Interviewer: The target is an RNA-binding protein from Cytophagales, possibly just one domain of it, and the starting design is a 64-residue minibinder.

Target sequence: MLKSFNIEQKFNETNLINSWERVMGLAIAKRTTKIYIKDKKLYVHLSSAPLRHELNMSKNKILVLLAKEFGQPIVNEVILL

Starting design: NPELSKLSKEQLEGIYNLLKTGKPGSSPLPFKTVNIVFEFADMYDAMGKSEQEKMIEALESLIN

Modelled complex:
């Protein structure tokens, strides 16, 4: 059970990284140093302060695009760091 | 530069502002525009000094 759960978590993280690039594009993905889900929040670490500032103004659009990509809302908030 | 001439004025201004000031200017921008702005900044950073100067001149000409 624990092994199965850990494998599913890794698969979801890989899908998250690929989906992030697909939804947001390569230049944003290149500037993403870490991305994960915890407690239904998406945490995105960005290496560019101007990019982080820009995306902070569009968090609702990010949520909508991710829900479209996965066919359901997988997170209820985006935290840009 | 032919690639620059295909861009919208919003996209050209975003690139120019990011290169000159470190910020793309007007916000919020569409994600397509955000990606294009940072993509061209990456290309600029990979250029030699002469090509960088030509790119700045082309941006200034197209924004007029």
């Amino acid at each position: 059970m624990l092994k199965s759960f850990n494998i599913e978590q890794k698969f979801n993280e890989t899908n998250l990284i690929n989906s992030w690039e697909r939804v947001m594009g390569l230049a944003i993905a290149k500037r993403t140093t870490k991305i994960y889900i915890k407690d239904k929040k998406l945490y995105v670490h960005l290496s560019s302060a101007p990019l982080r500032h820009e995306l902070n103004m569009s968090k609702n659009k990010i949520l909508v695009l991710l829900a479209k990509e996965f066919g359901q809302p997988i997170v209820n908030e985006v935290i840009l760091l | 530069n032919p690639e620059l001439s295909k861009l919208s004025k919003e996209q050209l201004e975003g690139i120019y502002n990011l290169l000159k000031t470190g910020k793309p200017g007007s916000s919020p921008l569409p994600f397509k525009t955000v990606n294009i702005v940072f993509e061209f900044a990456d290309m600029y950073d990979a250029m030699g000094k002469s090509e960088q100067e030509k790119m700045i001149e082309a941006l200034e000409s197209l924004i007029n």

What is the site like?

Designer: It is mostly helical. One stretch of the target runs from Met24 to Arg31. Another carries Pro50, Leu51, Leu55, Ile62 and Leu65 among polar residues such as Glu54 and Lys61. The binder meets them with its third helix and the loop before it. All structures and changes in binding here come from computation, not measurement.

Interviewer: What happens with Phe38→Asn, in the binder's third helix?

Designer: The predicted effect is strongly negative. Phe38 rests against the target's Arg31, Pro50 and Leu51, and with Asn the calculation cannot place the binder reliably. A short polar side chain probably cannot cover that largely nonpolar surface.

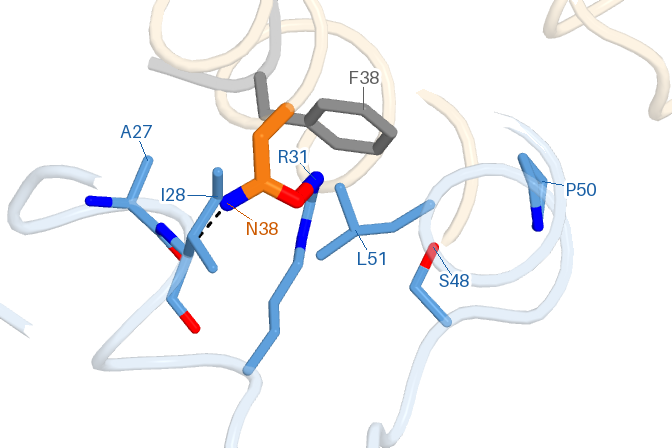
Phe38→Asn near target Arg31, Pro50 and Leu51, with the old side chain gray, the new one orange and target residues blue. Here and below, any dashes link polar atoms that lie close in one sampled model; only those that persist from model to model count as bonds in the text.

Interviewer: And the longer amide, Phe38→Gln?

Designer: It is predicted to bind far more weakly than the starting design, again without a trustworthy pose. Extra reach does not seem to replace the ring's broad, nonpolar face.

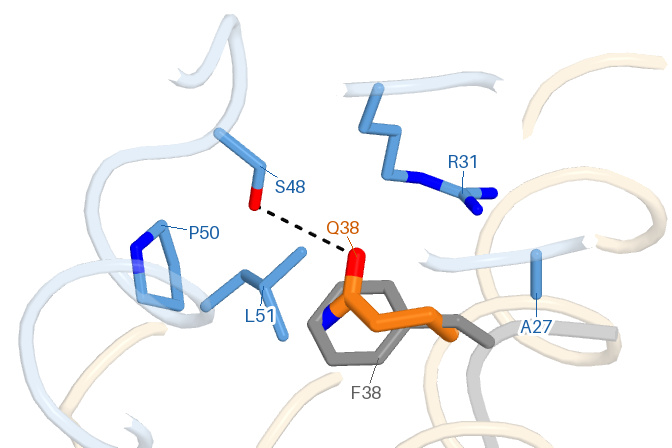
Phe38→Gln beside target Arg31, Pro50 and Leu51.

Interviewer: What about Phe31→Trp in the same helix?

Designer: Predicted binding is about the same. The binder's Phe31 lies against target Met24, Leu55, Ser58, Lys61, Ile62 and Leu65. Trp trades Ser58 for Ile28 and keeps the rest, so this hydrophobic patch appears to have room for a larger ring. The working design keeps Phe.

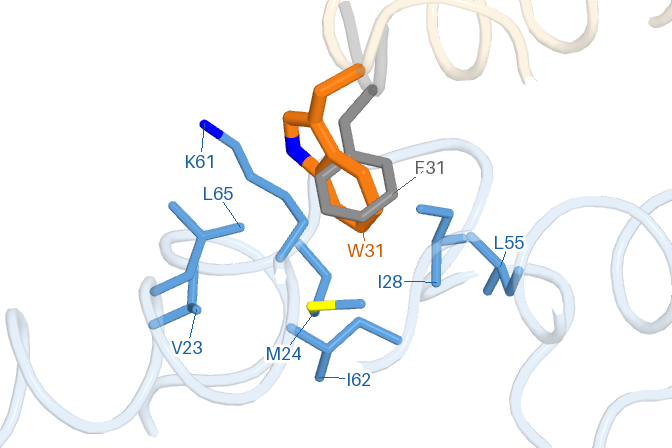
Phe31→Trp among target Met24, Ile28, Leu55, Lys61, Ile62 and Leu65.

Interviewer: How does Phe31→Gln compare?

Designer: The calculation heavily disfavors it and finds no dependable binding arrangement. An amide among the target's Met24, Leu55 and Ile62 would presumably give up water without finding good hydrogen-bond partners.

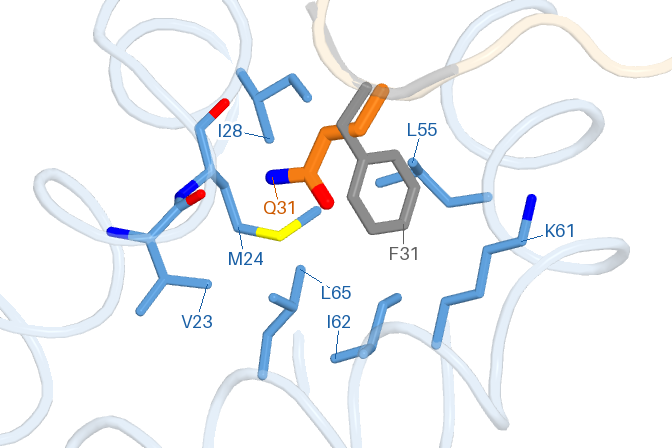
Phe31→Gln laid onto the earlier design's pose, near target Met24, Leu55, Ile62 and Leu65.

Interviewer: In the binder's loop, what does Ser27→Pro do?

Designer: It is predicted to impair binding. Ser27 hydrogen-bonds to target Glu54 and touches Met57, whereas Pro makes no lasting contact. Proline has neither a hydroxyl nor a backbone NH to offer a carboxylate, which may explain the loss.

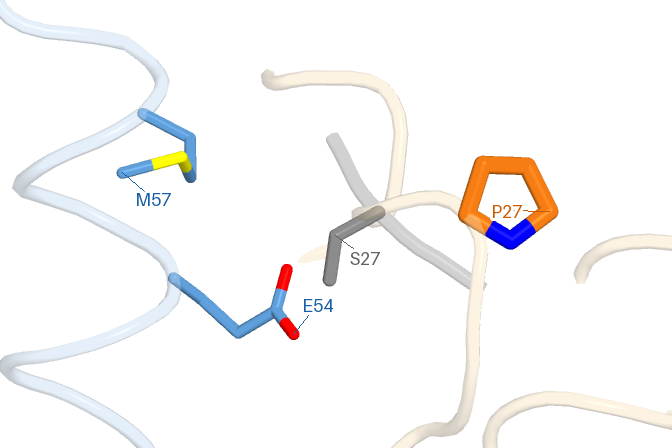
Ser27→Pro beside target Glu54 and Met57.

Interviewer: And Val34→Ile, in the third helix?

Designer: The modelled interaction gets stronger. Both side chains contact target Ile28 and Glu54, so no new partner accounts for the gain. The additional carbon may fill the space more snugly, and Ile generally suits a helix better than Val. Ile34 enters the working design.

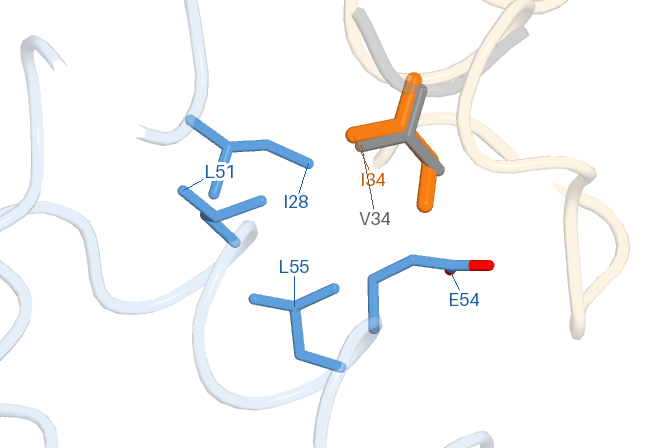
Val34→Ile among target Ile28, Leu51, Glu54 and Leu55.

Interviewer: On that background, what does Phe31→Arg give?

Designer: It is predicted to impair binding severely. Arg hydrogen-bonds to the backbone of target Val23 and touches Val23, Met24 and Leu65, but leaves Leu55, Ser58, Lys61 and Ile62. The binder's loop also changes contacts: Pro24 and Pro28 settle against the target, while Ser27 loses its hold. A charge seems as poorly suited to this patch as an amide.

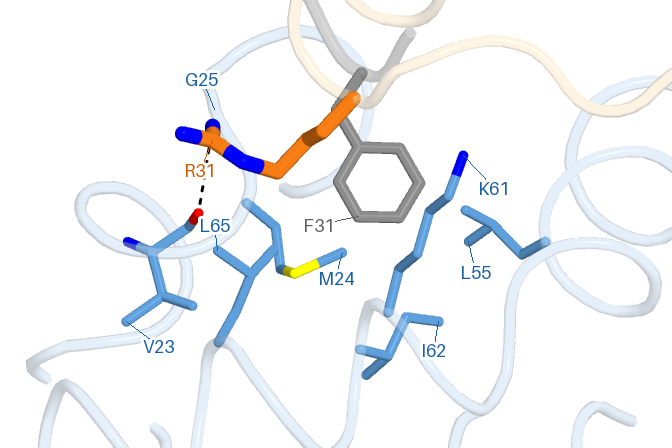
Phe31→Arg with target Val23, Met24, Leu55, Ile62 and Leu65.

Interviewer: What about the neighboring loop substitution, Pro30→Gln?

Designer: That candidate is predicted to bind more weakly. The binder's Pro30 only grazes target Lys61, and Gln has no consistent contact, so the contacts explain little. Proline's rigidity may help hold the loop in shape.

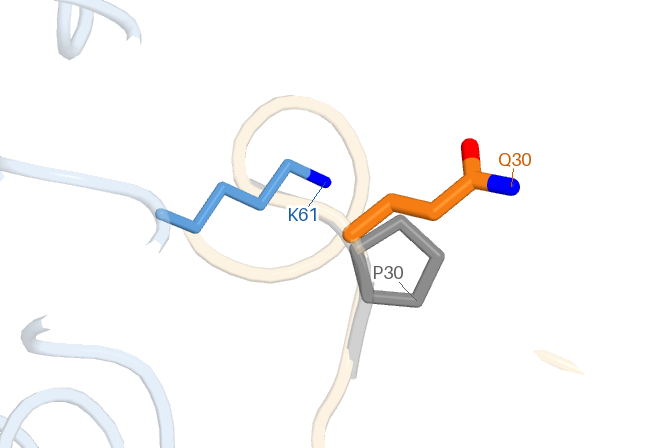
Pro30→Gln near target Lys61.

Interviewer: How does the binder's Asn35→Asp fare?

Designer: The modelled interaction gets much weaker. In the working design, this helix residue hydrogen-bonds to the backbone of target Met24, Leu26, Ala27 and Ile28, and lies against Gly25, Ala27 and Ile28. Asp retains the bonds to Leu26 and Ala27 and the Gly25 contact, but loses the rest. Asn can both donate and accept hydrogen bonds, while charged Asp only accepts, which probably makes it a poorer match.

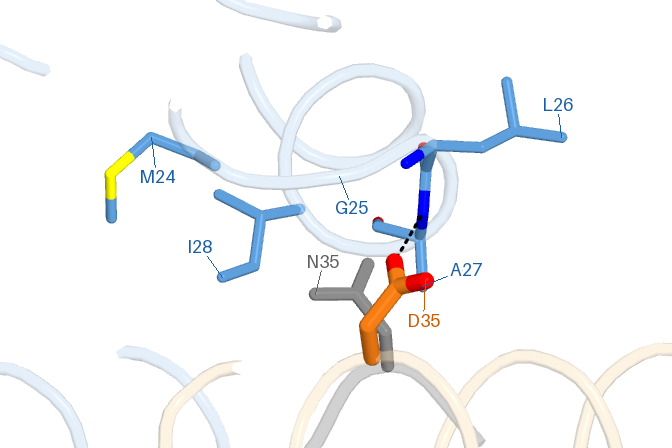
Asn35→Asp beside the target stretch from Met24 to Ile28.

Interviewer: And an aromatic there, Asn35→Tyr?

Designer: The predicted effect is sharply negative. Tyr touches only target Gly25, and the backbone bonds disappear. The binder's Phe31 also loses target Leu55, Ser58 and Ile62, though its Pro24, Pro28 and Ile34 gain contacts. The bulky ring seems to shift the binder out of register.

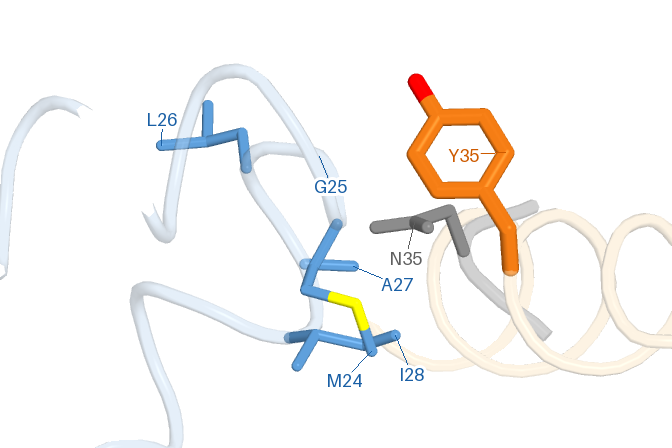
Asn35→Tyr next to target Met24, Gly25, Leu26, Ala27 and Ile28.

Interviewer: What does Phe31→Trp do now that Ile34 is present?

Designer: The predicted effect is again neutral. Trp keeps all of Phe's partners and adds target Ile28, and the binder's Pro24 and Pro28 make new contacts. However, its Ile34 loses target Ile28, and its Asn35 loses the Gly25 contact and the Ala27 bond. Gains and losses may cancel, and Phe stays.

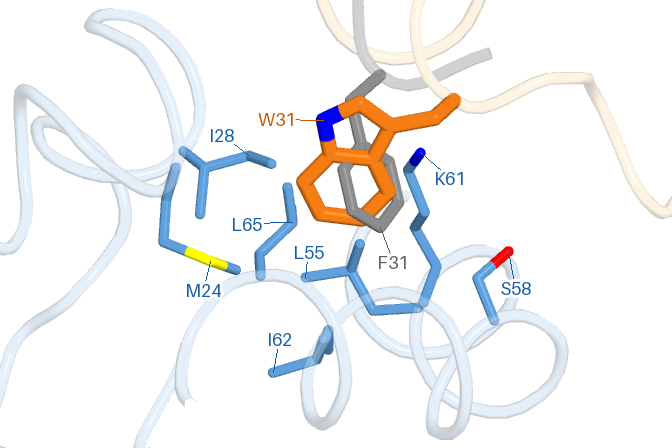
Phe31→Trp amid target Met24, Ile28, Leu55, Ser58, Lys61, Ile62 and Leu65.

Interviewer: What about Phe38→Arg?

Designer: It is strongly disfavored by the calculation, and the pose becomes uncertain. Here Phe38 covers target Arg31, Pro50 and Leu51, with a backbone hydrogen bond to Arg31 too. Like the amides, Arg probably replaces that packing poorly, and its charge may also repel the target's Arg31.

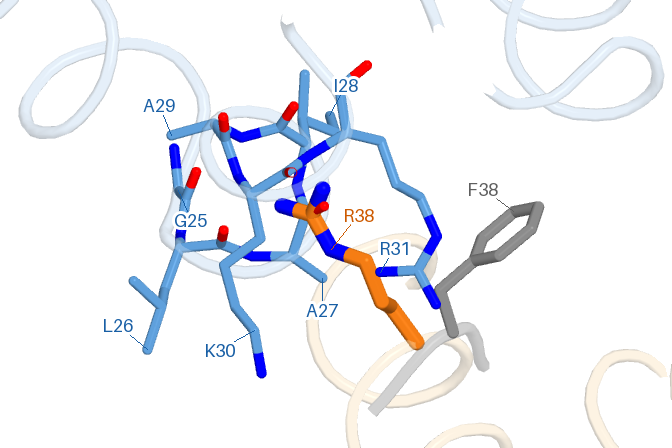
Phe38→Arg laid onto the earlier design's pose, near target Ala27, Ile28, Lys30 and Arg31.

Interviewer: And a branched side chain, Phe31→Ile?

Designer: Predicted binding is essentially unchanged. Of Phe's partners, Ile keeps just target Met24 and Lys61, and the binder's Asn35 stops packing against Ile28. The contacts do not explain why this costs so little, but across these substitutions hydrophobic character appears to matter more than shape. The working design retains Phe.

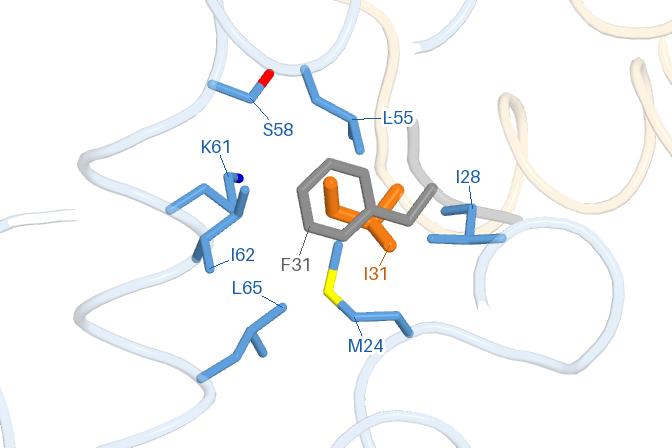
Phe31→Ile near target Met24, Leu55, Lys61 and Ile62.

Interviewer: What comes of Pro24→Leu in the binder's loop?

Designer: This candidate is predicted to bind more tightly. Pro24 merely brushes target Glu54, while Leu packs against it. The longer side chain plausibly covers the nonpolar stem of the glutamate, though a freer backbone could also contribute. Leu24 joins Ile34 in the working design.

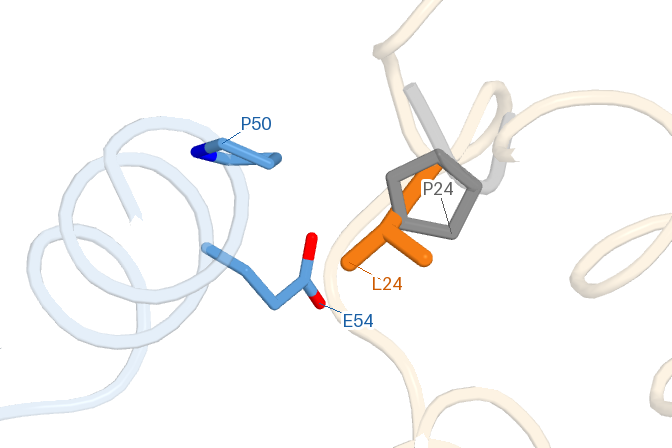
Pro24→Leu beside target Pro50 and Glu54.

Interviewer: And Leu18→Tyr, in the binder's second helix?

Designer: The calculation has no clear preference. Leu18 sits against target Pro50, which Tyr hardly reaches. The binder's Leu24 picks up a contact with Pro50, perhaps compensating. Leu18 stays.

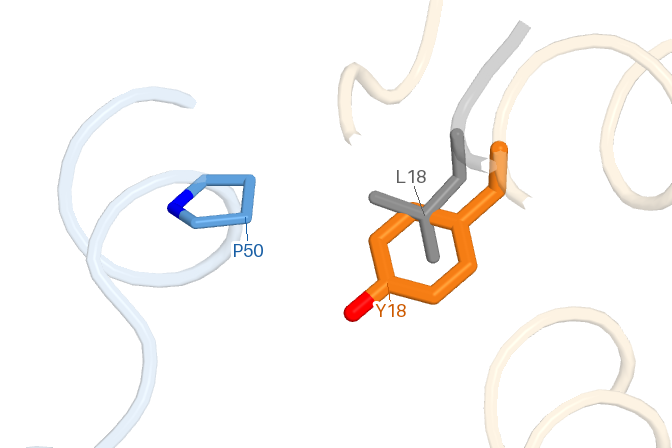
Leu18→Tyr near target Pro50.

Interviewer: What does Asn35→His do?

Designer: It is predicted to bind much more weakly. His loses Asn's backbone hydrogen bonds and only skims target Gly25, Leu26 and Ala27. Although it can donate and accept, its ring probably cannot reproduce the amide's geometry.

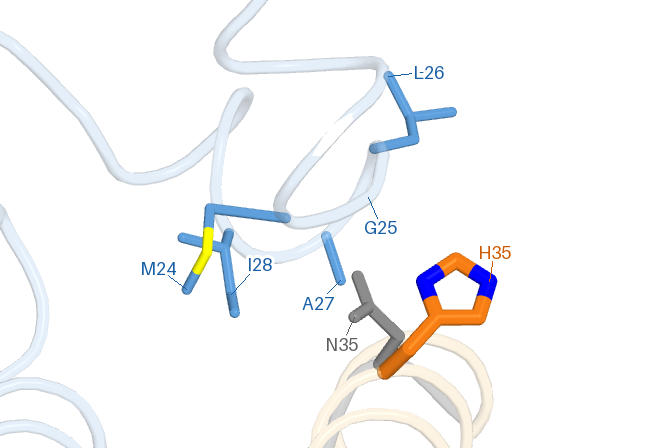
Asn35→His alongside the target stretch from Met24 to Ile28.

Interviewer: Which design comes out best overall?

Designer: The one carrying Val34→Ile and Pro24→Leu. It is predicted to bind far more tightly than the starting design, and its interface is modelled with confidence.

Final design: NPELSKLSKEQLEGIYNLLKTGKLGSSPLPFKTINIVFEFADMYDAMGKSEQEKMIEALESLIN

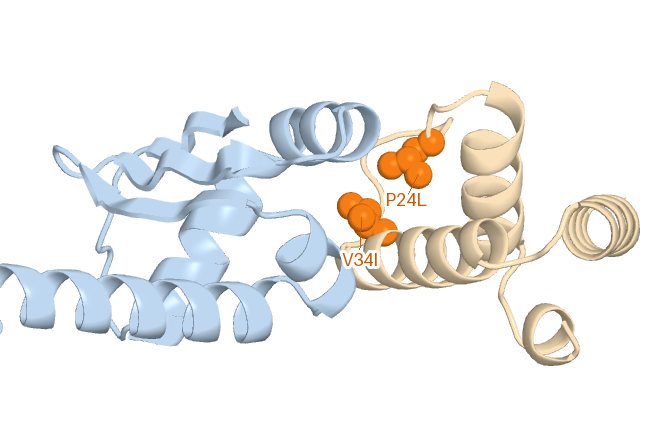
The whole final complex, with the target pale blue, the binder pale orange and the substituted side chains, Leu24 and Ile34, as orange spheres.

Interviewer: So what does this target want from a binder?

Designer: The predictions favor two hydrophobic anchors with a precise polar contact between them. Binder position 31 needs a nonpolar side chain for the patch around target Met24, Leu55, Ile62 and Leu65, and Phe, Trp and Ile fare similarly. Position 38 favors Phe against target Arg31 and Leu51, although only polar and charged alternatives are compared. Position 35 favors Asn, whose small, neutral amide bonds to the target backbone between Met24 and Ile28.

Around that core, the calculation prefers binder Ile34 against target Ile28 and Glu54, and binder Leu24 against Glu54. It also favors keeping the loop's Ser27, which hydrogen-bonds to that glutamate, and Pro30. The binder's Leu29 backbone bonds to Glu54 as well, and its Asp42 forms salt bridges with target Lys30 and Arg31, but neither is tested by substitution.

The predictions argue against polar or charged side chains at binder positions 31 and 38, a negative charge or a ring at 35, proline at 27, and giving up the proline at 30 for glutamine.